The starting design is a 119-residue nanobody that sits against a mostly helical face of an anti-sigma factor antagonist from Nocardia. All structures and changes in binding described here are computed predictions, not measurements.

Target sequence: MSGERVSPLLRTEQRTEGSAVVVTVAGEVDMNSAPELQSALDRALQGEPTAVVLDMTEVGFLGSAGLSVLLATSQSTATGGLRVVASPAVRRPIEVTALDALLPLFPTVADALAAPEQTTSA

Starting nanobody: QVQLQESGGGLVQAGGSLRLSCAASGYNSSDFLMGWYRQAPGKEREFVAAIFPERMLYYADSVKGRFTISRDNAKNTVYLQMNSLKPEDTAVYYCAAVDLLSEDFEEYWGQGTQVTVSS

The predicted pose of the binder on its target:
Amino acid sequence: MSGERVSPLLRTEQRTEGSAVVVTVAGEVDMNSAPELQSALDRALQGEPTAVVLDMTEVGFLGSAGLSVLLATSQSTATGGLRVVASPAVRRPIEVTALDALLPLFPTVADALAAPEQTTSA
Amino acid sequence: QVQLQESGGGLVQAGGSLRLSCAASGYNSSDFLMGWYRQAPGKEREFVAAIFPERMLYYADSVKGRFTISRDNAKNTVYLQMNSLKPEDTAVYYCAAVDLLSEDFEEYWGQGTQVTVSS
Repeated sequence: MSGERVSPLLRTEQRTEGSAVVVTVAGEVDMNSAPELQSALDRALQGEPTAVVLDMTEVGFLGSAGLSVLLATSQSTATGGLRVVASPAVRRPIEVTALDALLPLFPTVADALAAPEQTTSA
Repeated sequence: QVQLQESGGGLVQAGGSLRLSCAASGYNSSDFLMGWYRQAPGKEREFVAAIFPERMLYYADSVKGRFTISRDNAKNTVYLQMNSLKPEDTAVYYCAAVDLLSEDFEEYWGQGTQVTVSS
């Protein structure tokens, strides 16, 4: 039985805010810690929240492995159910690659929570 | 020093195909996010396609199903296969490499190659 691997460089917490889940992340998201971010997002999505707000304001580094987790999660959620609140270290790689078209970024957790659910009428 | 060189642009009729190449030197392209971007006259540069070191692929909605990005690590080259071309695809196409592992997020751009799609 493999033990849990805890990175001292990445911390995650989750809490419910109404029908949304807020996942707070601090530290660095690199190749070693990206699986922990993926696991936290998978857990947040299990309850079928209206949105997952990913608070990355205390993230000091986002590598390509972390960016891949964000993009894959965004594509797997319906109606833009992943909302990201980015530190400068998270925002820069998204903006320089113009991938903000695929990842909705919000200035604050409060703004992300207040954003209307994006529904397409059938 | 990182250098990118695009090739394969040209004039093509609507419905036709082109393959763009981006030859990279001065780094191992498998360690970077590699992408294609385009800029039409009077418009802002827009994202077209990207391939990550983990081989995840992403496309703009306007090209999905028509364009395919790929990488040949042995040749240190990234490709963009463009099928079913439309006049709206007319633009200068740029290859870019972004080192997402560095704290400076160094980005490198090619000089661009013109793609013109005639109706």

Residues are numbered sequentially along each chain, not by an antibody scheme. From CDR2, F52 lies against target L67, S68, L71 and L99, and Y58 against target L71, Q75 and L102. Framework F47 covers target A98, L99 and L102. The nanobody's L33, Y37 and V98 gather around target T97, with Y37 hydrogen-bonding to its backbone. In CDR3, L100 meets target S64, F105 meets target R92 and P93, and E107 rests on target V96.

Trial 1 makes the replacement L101D in CDR3, where the leucine only grazes target F61 and S64. Predicted binding is much stronger. The aspartate forms hydrogen bonds to both the backbone and the side chain of target S64. A carboxylate probably suits this spot because it accepts bonds from donors that a leucine cannot satisfy. This variant becomes the running best.

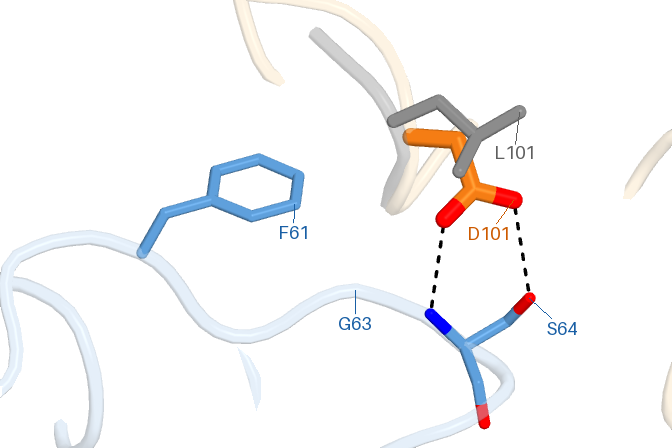
L101D beside target F61, G63 and S64, with the old side chain in gray, the new one in orange and target residues in blue. In every panel, a dashed line is a polar contact in that particular model; the description keeps to bonds found in a majority of the models.

Trial 2, Y58F, removes the hydroxyl from the CDR2 tyrosine that rests on target L71 and Q75. The result is a large gain in predicted binding. The phenylalanine keeps both contacts and adds target S68 and A72, while the nanobody's M56 also reaches target S68. Without a polar tip to accommodate, the ring seems to settle more closely against the helix. Y58F joins L101D in the running best.

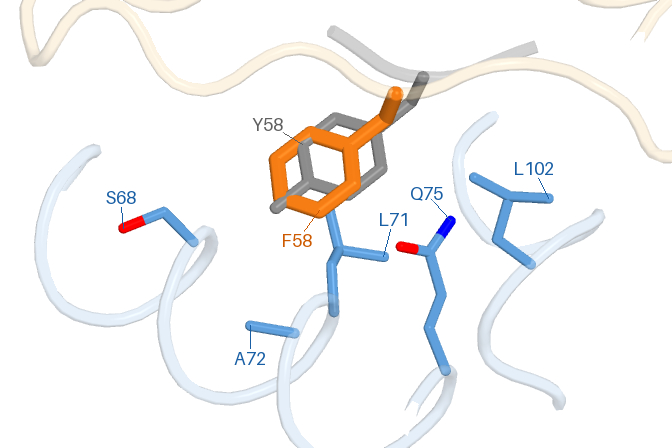
Y58F with target S68, L71, A72, Q75 and L102.

Trial 3 introduces Y59M at the neighbouring CDR2 position, whose tyrosine makes only glancing contact with target Q75 and L102. Predicted binding is essentially unchanged. The methionine brushes the same residues just as lightly, suggesting that neither side chain contributes much to the interface. The running best keeps Y59.

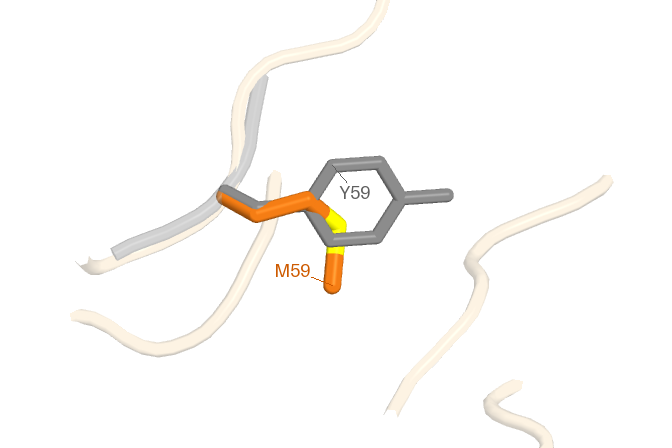
Y59M, with no target residue close enough to be drawn.

In trial 4, E54G removes a CDR2 glutamate that lies against target S64 and A65, hydrogen-bonding to the serine and to the alanine's backbone. Binding is predicted to stay about the same. The glycine has no persistent contact with the target, so the contacts alone do not explain the result. The glutamate's bonds may only just repay the cost of shedding water. The replacement is not carried forward.

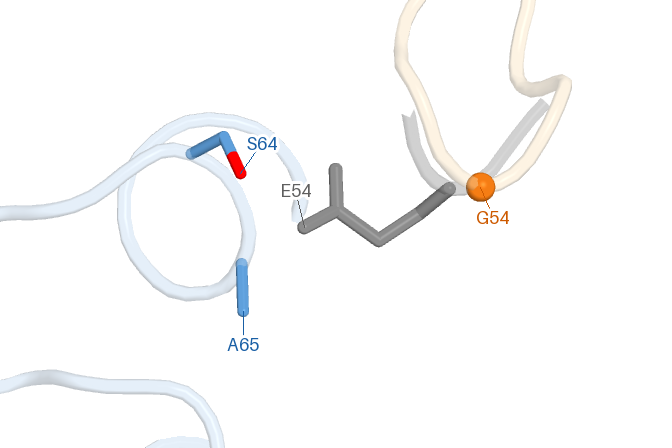
E54G next to target S64 and A65.

Trial 5 tests L100I in CDR3, where the leucine touches target S64, P93 and T97. There is no appreciable change in predicted binding. Isoleucine retains target S64 and P93 and exchanges T97 for L67. The two equally sized hydrophobic side chains appear to fill this space comparably, and L100 stays.

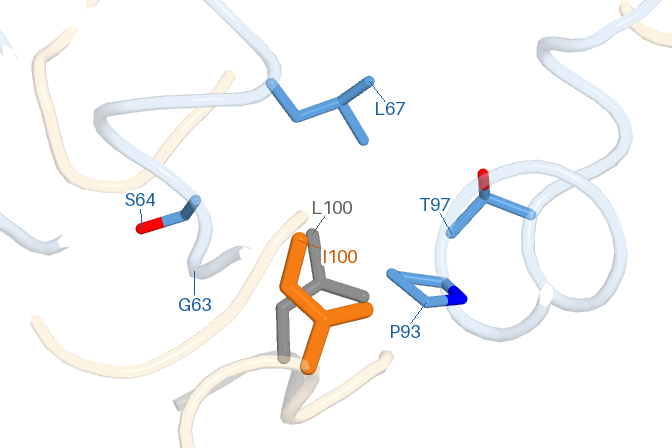
L100I among target G63, S64, L67, P93 and T97.

Trial 6, P53D, puts an aspartate in place of the CDR2 proline that sits against target S64. Predicted binding becomes much weaker. The aspartate finds no lasting partner, and the adjacent E54 loses its contacts with target S64 and its bond to the backbone of target A65, although the nanobody's L100 gains target L67. Since removing the E54 side chain costs little, the likelier cause is the loss of the proline's own packing and its restraint on the loop. The running best keeps P53.

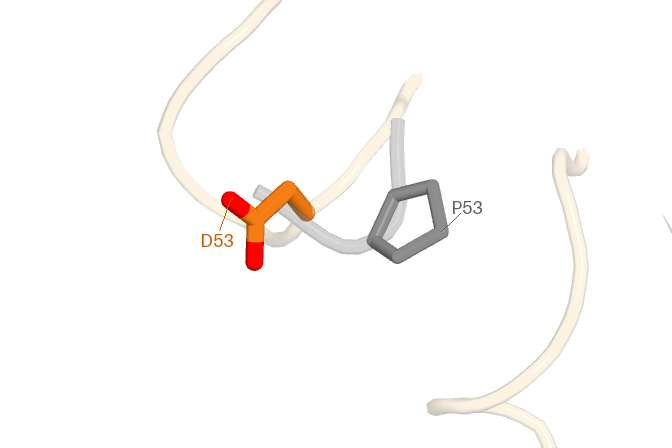
P53D with the old binder laid onto the new pose and no target residue near enough to be drawn.

Trial 7 adds a hydroxyl through F52Y, on the CDR2 ring that contacts target S64, L67, S68, L71 and L99. Binding is predicted to be far weaker. The variant cannot be placed reliably on the target, so its contacts are unknown. One plausible reading is that the leucine-lined site offers the hydroxyl neither room nor a bonding partner. The replacement is discarded.

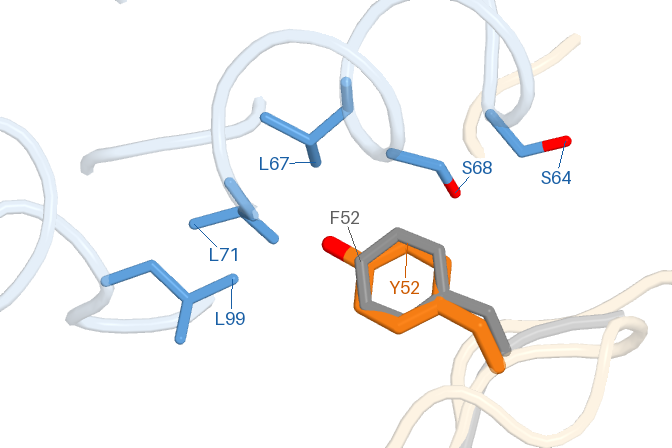
F52Y with target S64, L67, S68, L71 and L99.

Trial 8 makes F52S, exchanging that same ring, set among three target leucines and two serines, for a small polar group. Predicted binding weakens sharply. The new serine hydrogen-bonds to target S68, as does the nanobody's E54, but the ring's packing is gone. These bonds apparently cannot compensate for leaving the leucines uncovered, and F52 remains.

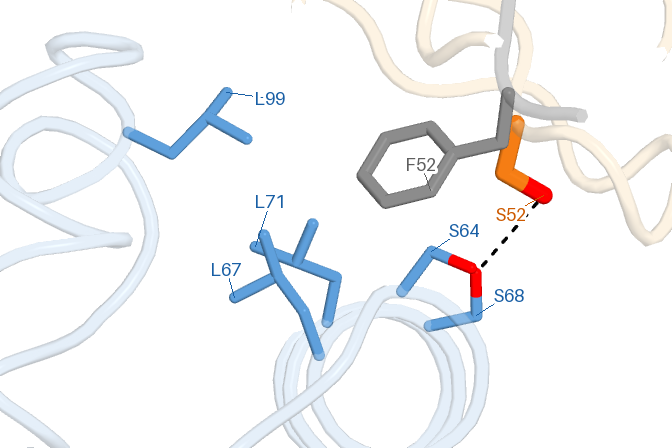
F52S beside target S64, L67, S68, L71 and L99.

In trial 9, L100T places a threonine where the CDR3 leucine meets target S64, P93 and T97. The variant has weaker predicted binding. Threonine still touches target S64 and bonds to its backbone, but no longer reaches target P93 or T97. Elsewhere, the backbone of nanobody D104 gains a hydrogen bond to target R92. Given that isoleucine is tolerated, the position seems to need hydrophobic bulk more than an added polar bond. The running best is unchanged.

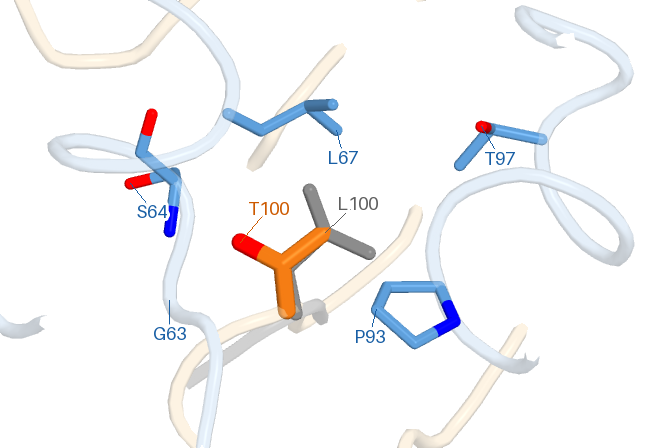
L100T among target G63, S64, L67, P93 and T97.

Trial 10 applies V98S to a CDR3 valine that, in the running best, only skims target V96 and T97. Predicted binding holds roughly level. The serine keeps a faint contact with target T97. The valine probably buries too little surface for its loss to matter, and the replacement is not adopted.

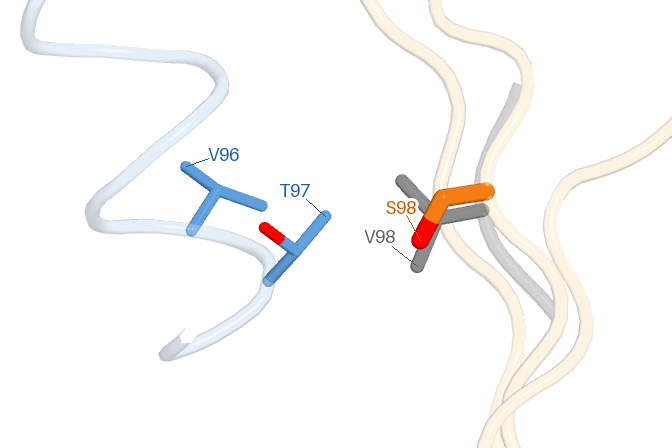
V98S near target V96 and T97.

Trial 11, F52L, substitutes an aliphatic side chain for the ring spanning target S64, L67, S68, L71 and L99. Predicted binding is weaker. Of those partners the leucine keeps only S68, which the nanobody's F58 ceases to touch. New contacts form between nanobody L33 and target T97, nanobody E54 and target S68, and the nanobody D104 backbone and target R92. The penalty is milder than with serine or tyrosine, consistent with leucine having suitable chemistry but insufficient reach. F52 is retained.

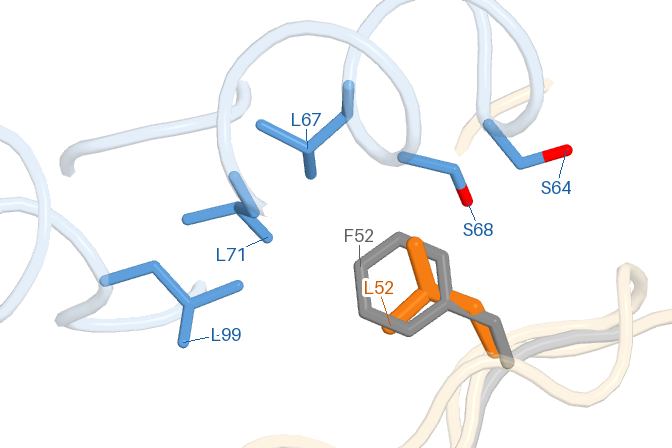
F52L with target S64, L67, S68, L71 and L99.

Trial 12 introduces P53Q, a long neutral side chain in place of the proline on target S64. A large loss of predicted binding follows. Glutamine only brushes target S68, while nanobody F52 loses target L99 and nanobody E54 loses target S64. The nanobody's L33 and M56 now touch target L99 and A72, respectively, and its L57 backbone bonds to target Q75. This rearrangement suggests that CDR2 sits differently without proline, even when no charge is introduced. The variant is set aside.

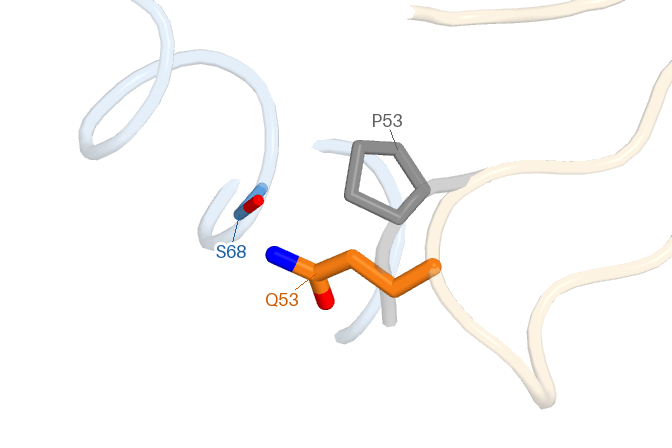
P53Q near target S68, with the old binder laid onto the new pose.

Trial 13 makes F105N in CDR3, where the phenylalanine leans on target R92 and P93. Predicted binding is stronger. Asparagine keeps the contact with target P93, the backbone of nanobody D104 hydrogen-bonds to target R92, and nanobody L100 reaches target L67. A smaller, polar residue may let the loop settle beside the arginine. Both added contacts also occur in variants with weaker predicted binding, however, so neither guarantees a gain. F105N enters the running best alongside L101D and Y58F.

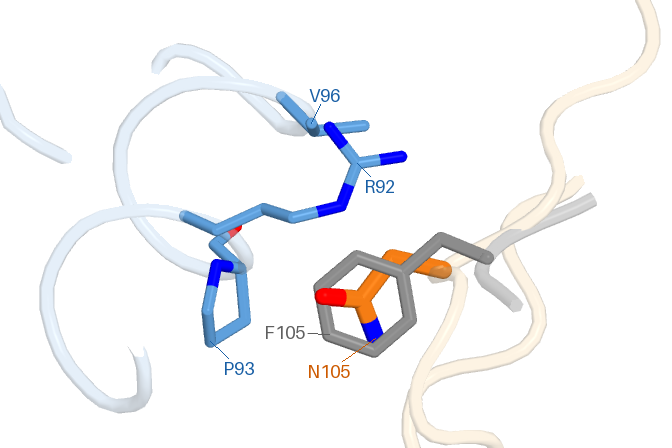
F105N beside target R92, P93 and V96.

In trial 14, F52Q puts a flexible amide in place of the ring that still covers target S64, L67, S68, L71 and L99. Against the updated running best, predicted binding is much weaker. Glutamine hydrogen-bonds to the backbone of target S64 and to target S68, while nanobody E54 loses its packing against target S64 and its bond to target A65. As with serine, polar bonds seem a poor exchange for covering the leucines. The replacement is dropped.

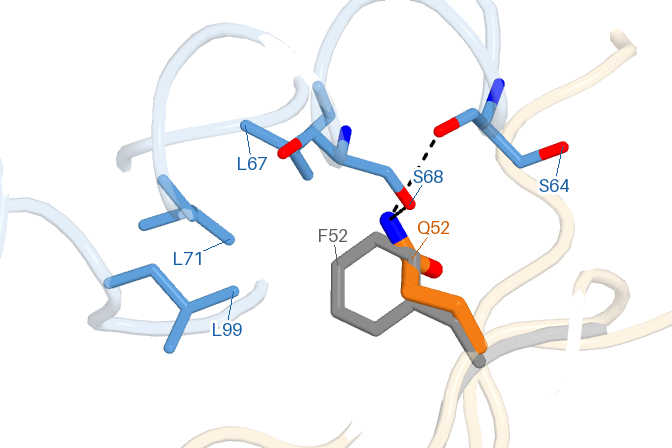
F52Q with target S64, L67, S68, L71 and L99.

Trial 15, F58Y, returns the hydroxyl to the CDR2 ring now resting on target S68, L71 and Q75. Binding is predicted to weaken. The tyrosine keeps target L71 and Q75 but trades S68 for L102. In addition, nanobody F52 loses target S64 and nanobody E54 no longer packs against target A65. In agreement with trial 2, the hydroxyl appears to draw the ring away from its better seat on the helix. The running best keeps F58.

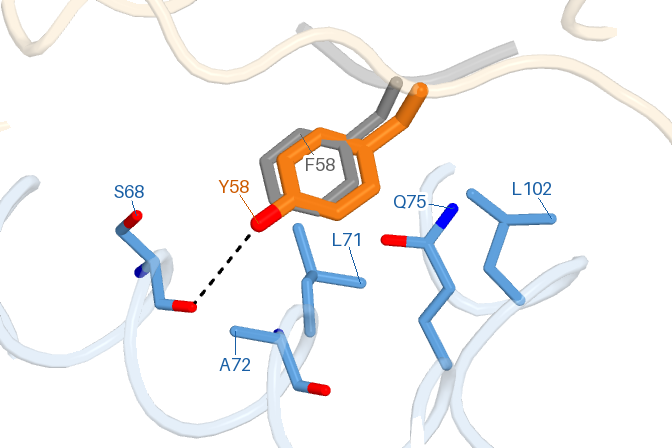
F58Y with target S68, L71, A72, Q75 and L102.

Trial 16 tests P53S, placing a small polar residue where the proline meets target S64. Predicted binding is far weaker. The serine makes no sustained contact, and nanobody E54 loses its hold on target S64 and its bond to the target A65 backbone. Aspartate, glutamine and serine differ in size and charge yet fare alike, which points to the proline ring and the loop shape it imposes. P53 is kept.

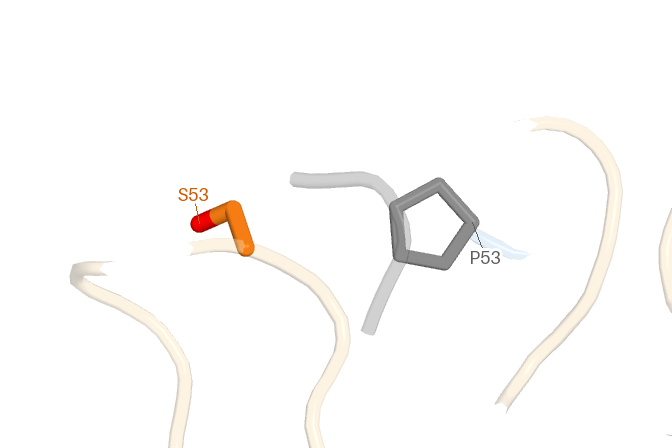
P53S with the old binder laid onto the new pose and no target residue close enough to be drawn.

The best design overall is Y58F/L101D/F105N. Its predicted binding is much stronger than that of the starting design, and its interface is modelled with confidence.

Final nanobody: QVQLQESGGGLVQAGGSLRLSCAASGYNSSDFLMGWYRQAPGKEREFVAAIFPERMLFYADSVKGRFTISRDNAKNTVYLQMNSLKPEDTAVYYCAAVDLDSEDNEEYWGQGTQVTVSS

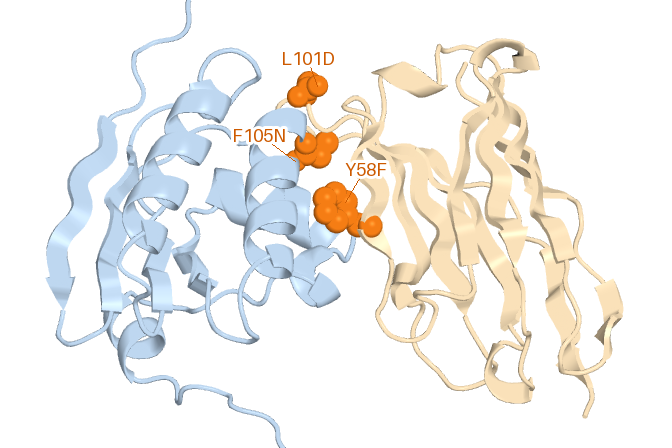
The whole final complex, with the target in pale blue, the binder in pale orange and the side chains that differ from the start as orange spheres.

Against this target, the predictions favor a binder that lays nonpolar aromatic rings along the helix carrying target L67, S68 and L71. Phenylalanine is preferred at binder positions 52 and 58, with proline at 53 probably holding the loop in place. In CDR3 they favor aspartate at 101 to accept hydrogen bonds from target S64, leucine or isoleucine at 100, and asparagine over phenylalanine at 105, beside target R92 and P93. Framework Y37 and F47 complete the interface at target T97, L99 and L102, although no trial varies them. Binder positions 54, 59 and 98 each tolerate the one replacement tried.

The predictions disfavor a hydroxyl on either ring at 52 or 58, a smaller or polar side chain at 52, loss of the proline at 53, and threonine at 100. Added hydrogen bonds accompany stronger predicted binding where they replace a marginal contact, as at 101, but not where they displace hydrophobic packing, as at 52 and 100.